Researcher: The target is a type II toxin-antitoxin system HicB family antitoxin from bacteria.

Target sequence: MEHTNLHRYSRHVYFDEEDGGFVALCTEFPHLSAFGATREAALDELEVVLGGAVEVFREEGWPLPEPATAPEPEALPSGKFQVRLPRSLHGQLTARAKQEGVSQNTLVIALVAAGLAGHPTHPAESGVVSTGR

Starting nanobody, numbered sequentially: QVQLVETGGGSVQAGDSLTLSCAASERLRFLNFMGWYRQVPGKEREPVAALNIVRGRTNYADSVEGRFTISRDNAKNTMYLRMSSLKPEDTAVYYCAAETMFYPGGGYTYWGQGTQVTVSS

Predicted structure:
Amino acid sequence: MEHTNLHRYSRHVYFDEEDGGFVALCTEFPHLSAFGATREAALDELEVVLGGAVEVFREEGWPLPEPATAPEPEALPSGKFQVRLPRSLHGQLTARAKQEGVSQNTLVIALVAAGLAGHPTHPAESGVVSTGR
Amino acid sequence: QVQLVETGGGSVQAGDSLTLSCAASERLRFLNFMGWYRQVPGKEREPVAALNIVRGRTNYADSVEGRFTISRDNAKNTMYLRMSSLKPEDTAVYYCAAETMFYPGGGYTYWGQGTQVTVSS
């Protein structure tokens, strides 16, 4: 029953200056995040929430995400770049980050990951947003 | 999939205190945030207090800061809103909300059915 190719899913860990700790993310599940005082604590928590997510997806009948293909190691960019946003979009980002109690950096990562996976970035604009969704 | 049950509402006098509770059917570690919202008839539901579960941050609306305190008990899967120095303007239906990590395409917010708080002058 269990299946588990969890090791095939990606893990990314970085230090969040605003919260003074480590954030762990999984690209394939862009809404999961974990936090800890050390890299190891953040990764350990991510493993727990990833396992929970896989169980819920299976119970609900949702398809599990496909594992990402790793980029070539020596071609990897630094992960840092600058973006210029229209003022209204930047305001929306700032407001949402405040509402969710996260840094703007963390929210941007989640939104970019969702967008790369083809997920909607504005669930409130969709007429399909409901309590059961 | 996440059920939220509010308790602790009621009628009190201005200056009194109340504590609202929100019991979740899911372990809190699997949620992104929980929060309290309130709605006065004829107005939009407004945020009151929020707890980012992952990061541990709390946020409060300006109108309640210093008077309300959000907290949690992970063992009981329960969030609390301790309301002090209540004013008639705090009269509203209070809703608990929670966002799960486990929804495809984004976080999803579940809502409780609400509990009435009435503050008489």
């Amino acid at each position: 029953m269990e299946h588990t190719n969890l090791h095939r899913y990606s893990r990314h860990v970085y230090f969040d200056e605003e919260d003074g700790g480590f954030v762990a993310l999984c690209t394939e599940f862009p809404h999961l995040s974990a936090f800890g005082a050390t890299r190891e604590a953040a990764l350990d928590e991510l493993e727990v929430v990833l396992g929970g997510a896989v169980e819920v997806f299976r119970e609900e009948g949702w398809p599990l995400p496909e594992p990402a293909t790793a980029p070539e190691p020596e071609a990897l960019p630094s992960g840092k770049f600058q973006v210029r946003l229209p003022r209204s979009l930047h305001g929306q980002l700032t407001a949402r980050a405040k509402q969710e109690g996260v840094s703007q950096n963390t929210l941007v990562i989640a939104l970019v990951a969702a967008g790369l996976a083809g997920h909607p970035t504005h669930p409130a604009e969709s007429g399909v947003v409901s309590t059961g969704r | 999939q996440v059920q939220l049950v509010e308790t602790g509402g009621g009628s009190v006098q201005a200056g009194d205190s109340l504590t609202l509770s929100c019991a979740a059917s899911e372990r809190l570690r699997f949620l992104n945030f929980m929060g309290w919202y309130r709605q006065v008839p004829g107005k939009e539901r407004e945020p009151v207090a929020a707890l980012n579960i992952v990061r541990g941050r709390t946020n409060y609306a300006d109108s309640v800061e210093g008077r309300f305190t959000i907290s949690r008990d992970n063992a009981k899967n329960t969030m609390y809103l301790r309301m002090s120095s209540l004013k008639p303007e705090d009269t509203a239906v209070y809703y608990c909300a929670a966002e799960t990590m486990f929804y495809p395409g984004g976080g999803y917010t579940y809502w409780g059915q609400g509990t009435q708080v009435t503050v008489s002058s």

Modeller: All structures and binding effects here are computed estimates that experiments would have to confirm.

Researcher: Does Phe102Leu in CDR3 make this a better or a worse binder?

Modeller: A better one, by prediction, so it becomes the reference. The binder's Phe102 lies against the target's Leu32 and a helix face formed by Val49, Gly52, Ala53 and Val56. Leucine keeps only the last three contacts. A smaller nonpolar side chain may settle more easily on this shallow surface.

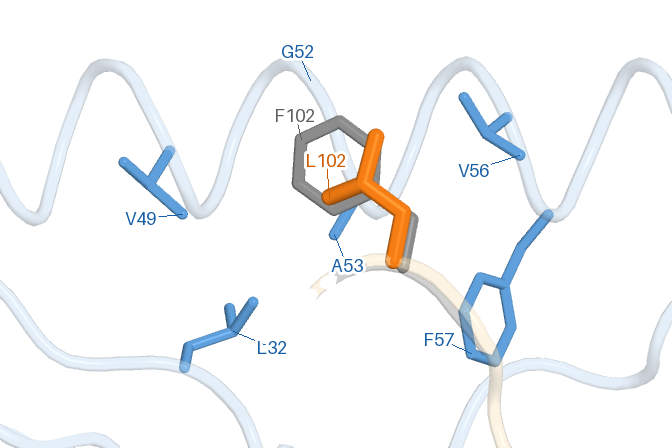
Phe102Leu near target Val49, Gly52, Ala53 and Val56, with the old side chain gray, the new one orange and target residues blue. Dashes in these pictures mark polar contacts in a single prediction; the discussion ignores those that don't recur across predictions.

Researcher: Is it correct that Met101Leu, next door, outperforms the reference?

Modeller: No, it is predicted to underperform badly. The binder's Met101 rests on the target's Leu32 and Val49, while the leucine variant has no reliable placement. Both side chains are nonpolar, so branching may be awkward in this version of the loop.

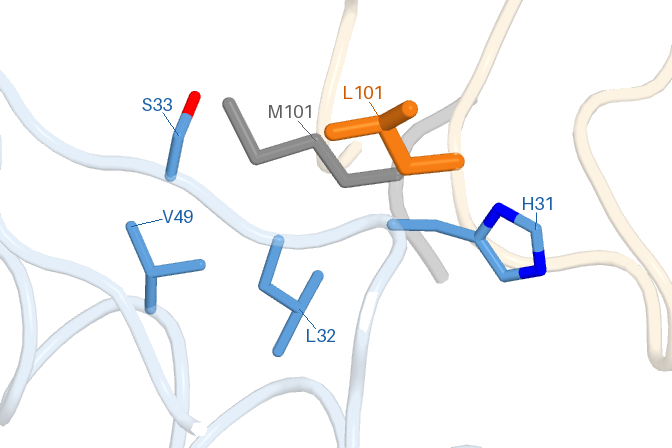
Met101Leu near target Leu32 and Val49.

Researcher: Briefly, Gly105Tyr/Gly106Tyr and binding?

Modeller: Severely impairs it in the model, leaving no dependable binding position. Both CDR3 glycines only graze the target's His31. Two large rings could crowd the loop or restrict its backbone, but neither mutation can be blamed alone.

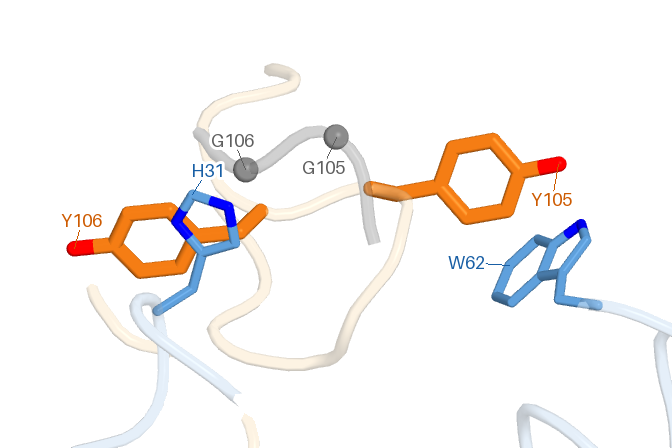
Gly105Tyr/Gly106Tyr overlaid on the reference pose, near target His31 and Trp62.

Researcher: Is the binder better or worse with Tyr103Phe in CDR3?

Modeller: Much worse, as predicted, with no convincing complex. The binder's Tyr103 leans on the target's Trp62, which phenylalanine should also manage, so that contact doesn't explain the loss. Only the hydroxyl is removed, suggesting that a polar tip matters here.

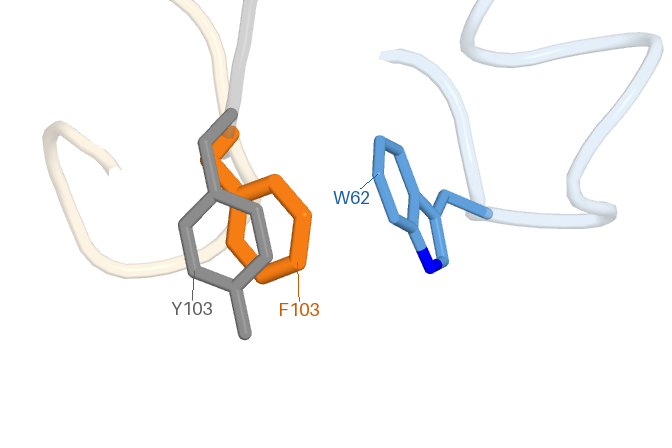
Tyr103Phe overlaid on the reference pose, near target Trp62.

Researcher: Does Arg29Tyr/Gly107Asn outperform the reference?

Modeller: No, its predicted binding falls far short, and its placement is uncertain. Arg29 in CDR1 forms a salt bridge with the target's Glu45 and lies against Val48, while Gly107 in CDR3 makes no lasting contact. Either the ring at 29 or lost flexibility at 107 could be responsible.

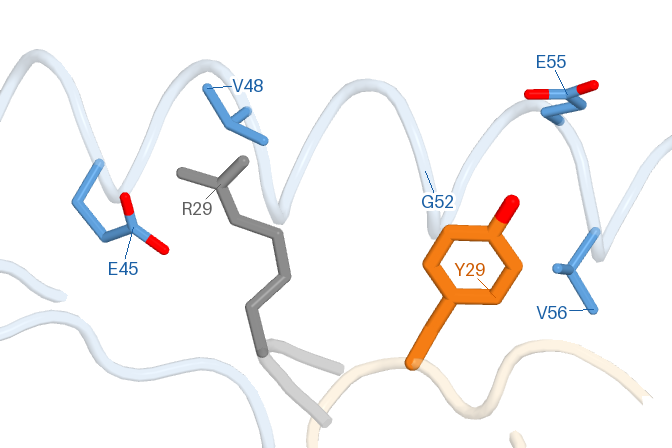
Arg29Tyr overlaid on the reference pose, near target Glu45 and Val48.

Researcher: What does Arg55Tyr in CDR2 do to binding?

Modeller: It sharply impairs predicted binding, and no clear pose emerges. The binder's Arg55 forms salt bridges with the target's Asp16 and Asp19 and rests against Phe35. Tyrosine could cover a nonpolar surface, but this acidic patch probably needs the positive charge.

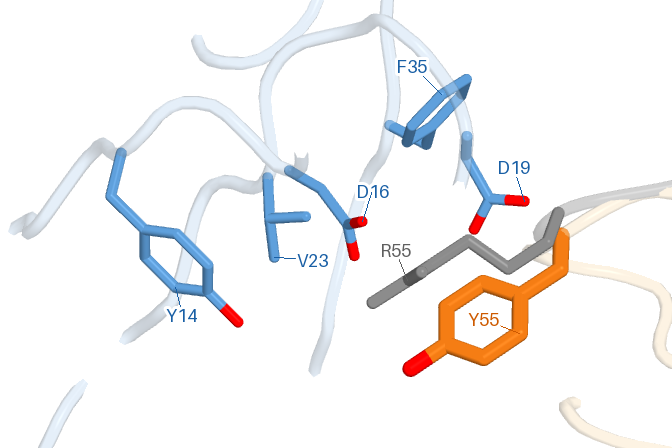
Arg55Tyr overlaid on the reference pose, near target Asp16, Asp19 and Phe35.

Researcher: Does Arg29His by itself give a better or a worse binder?

Modeller: A far worse one in the prediction, with no trustworthy placement. Histidine is shorter, stiffer and mostly neutral. It may reproduce neither arginine's pairing with the target's Glu45 nor the fit of its flexible stem against Val48.

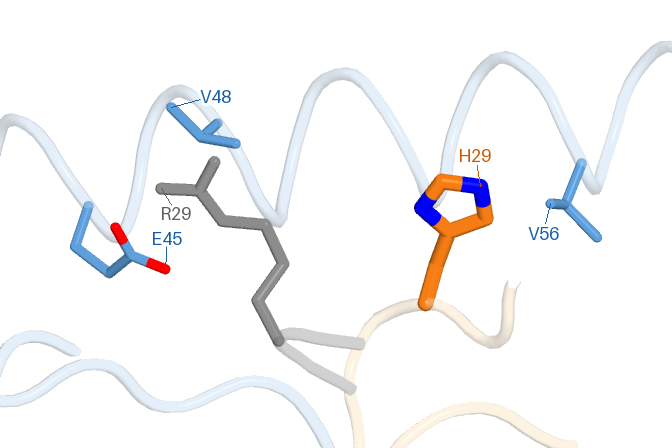
Arg29His overlaid on the reference pose, near target Glu45 and Val48.

Researcher: Would you say Phe33Glu in CDR1 outperforms the reference?

Modeller: Yes, it is predicted to, and it is carried forward. The binder's Phe33 has no persistent target contact, and glutamate merely brushes Val128 and Val129 near the target's C terminus. The binder also shifts position. That rearrangement may matter, since such faint contacts hardly explain the gain.

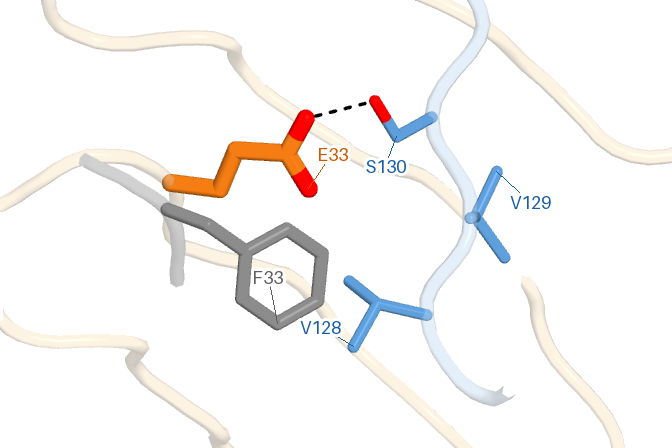
Phe33Glu near target Val128, Val129 and Ser130.

Researcher: And Thr100Ser/Met101Leu in CDR3?

Modeller: That improves predicted binding and becomes the reference. Neither threonine nor serine at 100 holds a target contact. Leu101 keeps the target's Val49 but loses Leu32, the pose moves, and the binder's Leu102 picks up Val49. Met101Leu fared badly earlier, so its effect seems to depend on context, perhaps Ser100, Glu33 or both.

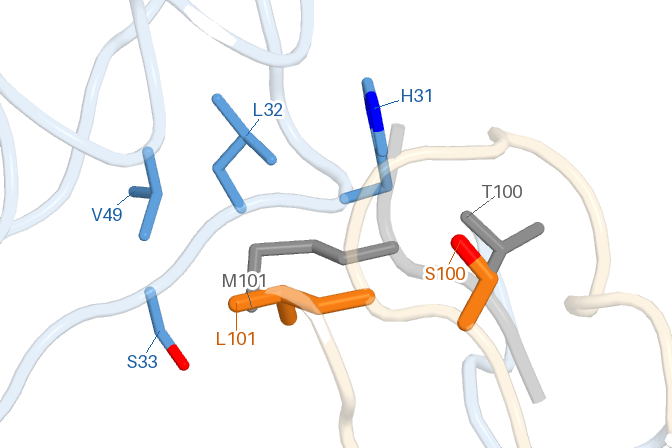
Thr100Ser/Met101Leu near target Leu32 and Val49.

Researcher: Does Pro104Ser in CDR3 leave the binder better or worse?

Modeller: Worse, according to the model. The binder's Pro104 nestles against the target's His31, Phe57 and Trp62, whereas serine reaches only Phe57. The binder's Tyr103 also loses the hydrogen bond it now makes to the target's Glu60, although Arg57 in CDR2 gains contact with Glu18. Proline probably both fills this aromatic corner and braces the loop.

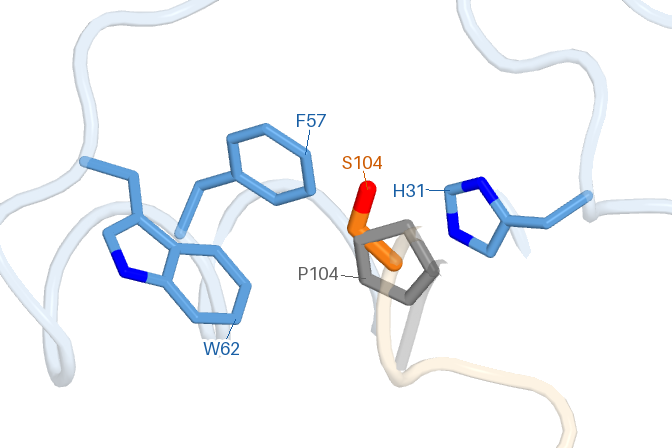
Pro104Ser near target His31, Phe57 and Trp62.

Researcher: Is it correct that Arg29Leu outperforms the reference?

Modeller: No, predicted performance is on par, and Arg29 stays. Leucine gives up the salt bridge to the target's Glu45 but still touches Val48. In this background the charge seems dispensable, and an aliphatic contact may be enough.

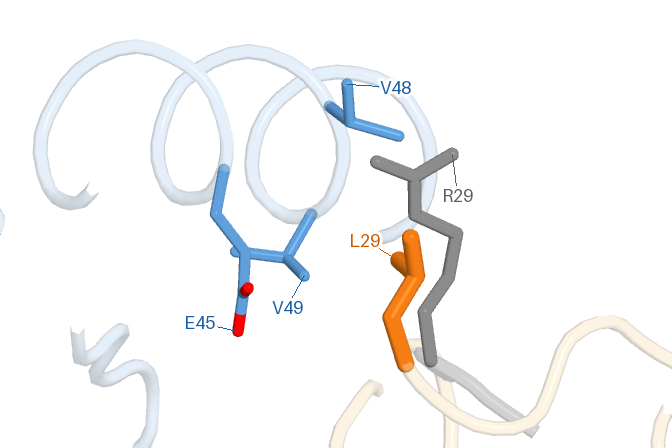
Arg29Leu near target Glu45 and Val48.

Researcher: Briefly, Leu101Tyr and binding?

Modeller: Greatly impairs it, by prediction. The binder's Leu101 sits against the target's Val49, but with tyrosine the model finds no reliable complex. A long, rigid ring with a polar tip is probably too much for this nonpolar spot.

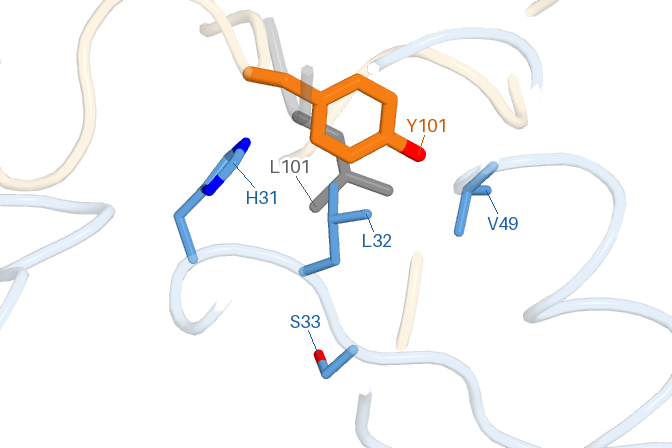
Leu101Tyr overlaid on the reference pose, near target Leu32 and Val49.

Researcher: Does Tyr103Arg make a better or a worse binder?

Modeller: A better one in the model, and it is the new reference. Tyr103 touches the target's Val56, Glu60 and Trp62 and hydrogen bonds to Glu60. Arginine lets go of Trp62, keeps the other two and forms a salt bridge with Glu60. Together with the phenylalanine result, this suggests that a polar partner for Glu60 matters more than a ring.

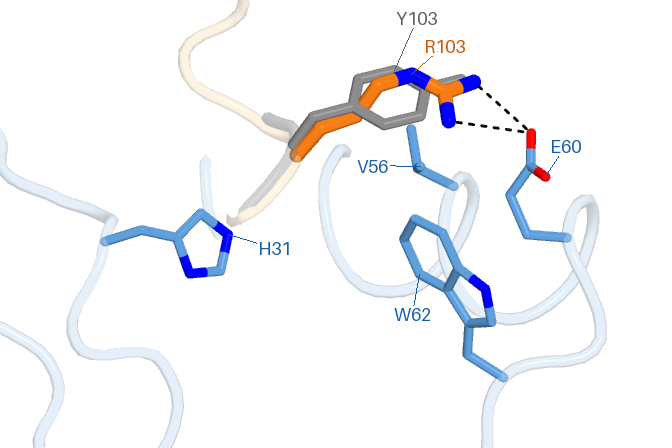
Tyr103Arg near target Val56, Glu60 and Trp62.

Researcher: Does Phe30Ser in CDR1 beat the reference?

Modeller: No, it is predicted to do far worse. The binder's Phe30 covers Val48 and Val49 on the target helix. Serine makes no lasting contact, and the binder shifts. It is probably too small and polar to replace that hydrophobic anchor.

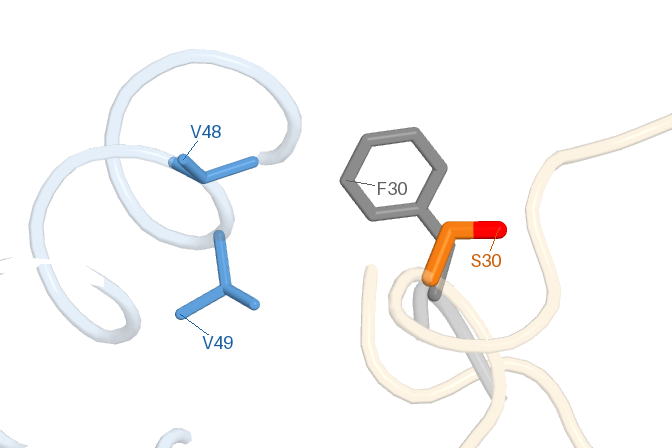
Phe30Ser near target Val48 and Val49.

Researcher: What is the effect of Leu102Ile?

Modeller: Essentially none on predicted binding, so leucine stays. Both residues contact the target's Val49, Gly52, Ala53 and Val56 and hydrogen bond through the backbone to His31. The binder's Phe30 adds a contact with Gly52, without clear benefit. The helix face appears to accept either branching pattern.

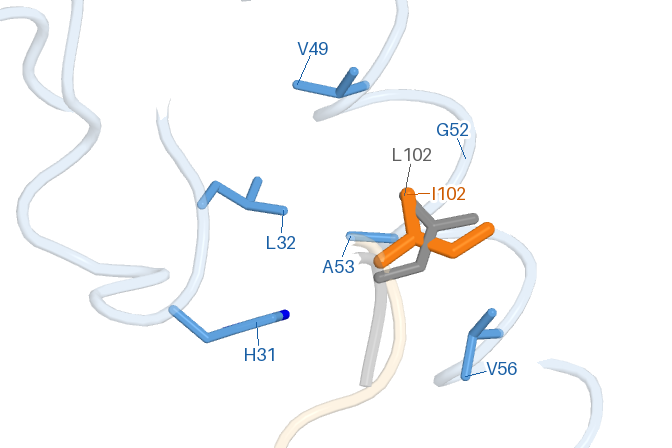
Leu102Ile near target His31, Val49, Gly52, Ala53 and Val56.

Researcher: Is the binder better or worse with Arg29Pro?

Modeller: Far worse by prediction, with no credible pose. Proline cannot pair with the target's Glu45, but neither can the tolerated leucine. More likely its ring distorts CDR1 or fits poorly against the target's Val48.

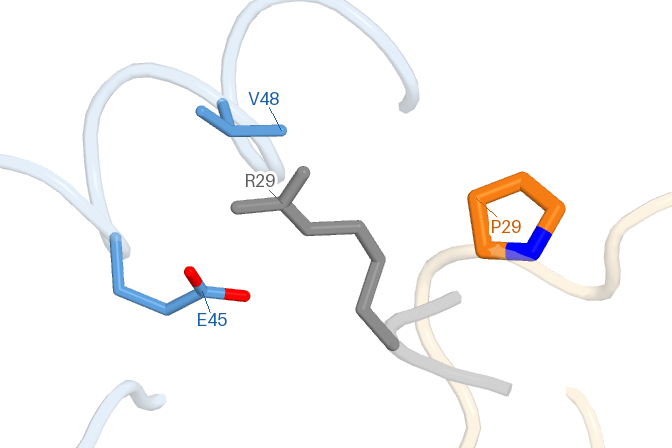
Arg29Pro overlaid on the reference pose, near target Glu45 and Val48.

Researcher: Is it correct that Leu102His outperforms the reference?

Modeller: No, it underperforms heavily in the model. Histidine keeps the backbone hydrogen bond to the target's His31 and touches the same helix residues as leucine, so the contacts alone don't explain it. Burying a polar ring on a nonpolar surface may cost hydrogen bonds to water that nothing replaces.

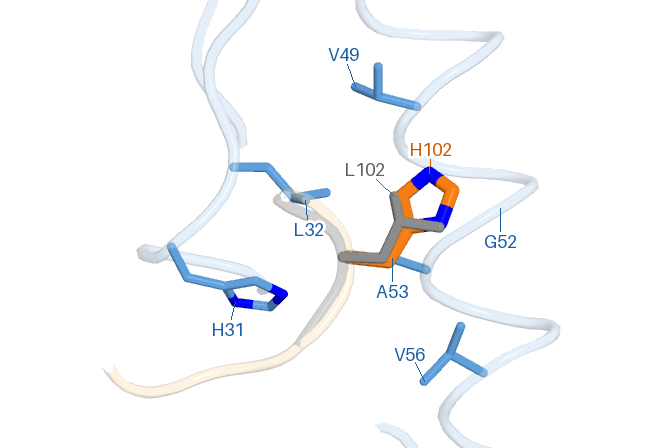
Leu102His near target His31, Val49, Gly52, Ala53 and Val56.

Researcher: Briefly, Leu101Met/Leu102Phe and binding?

Modeller: Strongly impairs predicted binding, although both are the starting residues. Met101 touches the target's Leu32 and Val49, as Leu101 does in the current reference. Phe102 gains Leu32 but loses Val49 and the backbone bond to His31. The pose shifts, and the binder's Arg103 no longer lies against Val56 and Glu60. The larger ring may displace the loop, though the two mutations aren't separated here.

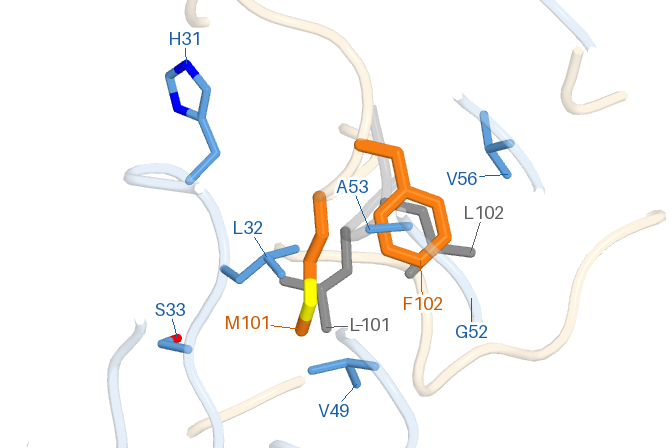
Leu101Met/Leu102Phe near target His31, Leu32, Val49 and Val56.

Researcher: Which design is best overall?

Modeller: The one carrying Phe33Glu/Thr100Ser/Met101Leu/Phe102Leu/Tyr103Arg. It is predicted to bind far better than the starting nanobody, with a confidently modelled interface.

Its sequence: QVQLVETGGGSVQAGDSLTLSCAASERLRFLNEMGWYRQVPGKEREPVAALNIVRGRTNYADSVEGRFTISRDNAKNTMYLRMSSLKPEDTAVYYCAAESLLRPGGGYTYWGQGTQVTVSS

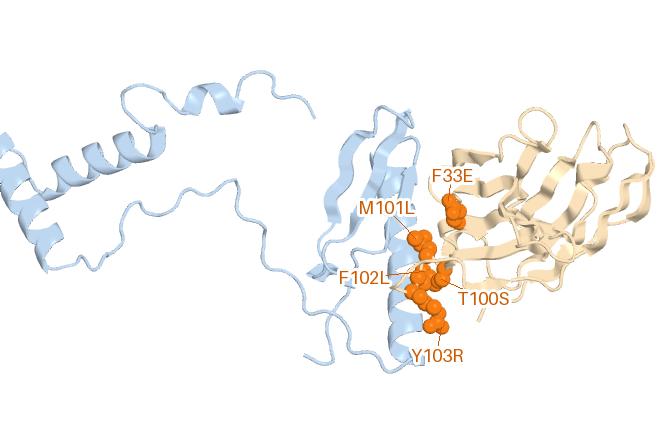
The final complex, with the target pale blue, the binder pale orange and side chains that differ from the start as orange spheres.

Researcher: What does this target want from a binder?

Modeller: The predictions favor nonpolar cover for the target helix from Val48 to Val56: phenylalanine at binder position 30, leucine at 101 in the final context, and leucine or isoleucine at 102. Pro104 suits the target's aromatic corner of His31, Phe57 and Trp62.

Around that core they favor positive charge facing the target's acids. The binder's Arg55 pairs with Asp16 and Asp19, and Arg103 with Glu60. Arg57 pairs with Glu18 and Asp19, though it is never varied. Position 29 accepts arginine or leucine against the target's Val48, and glutamate is preferred to phenylalanine at 33 for reasons that remain unclear.

They disfavor histidine or proline at binder position 29, serine at 30 or 104, tyrosine at 55 or 101, rings at 102, phenylalanine at 103, and tyrosines at 105 and 106 together.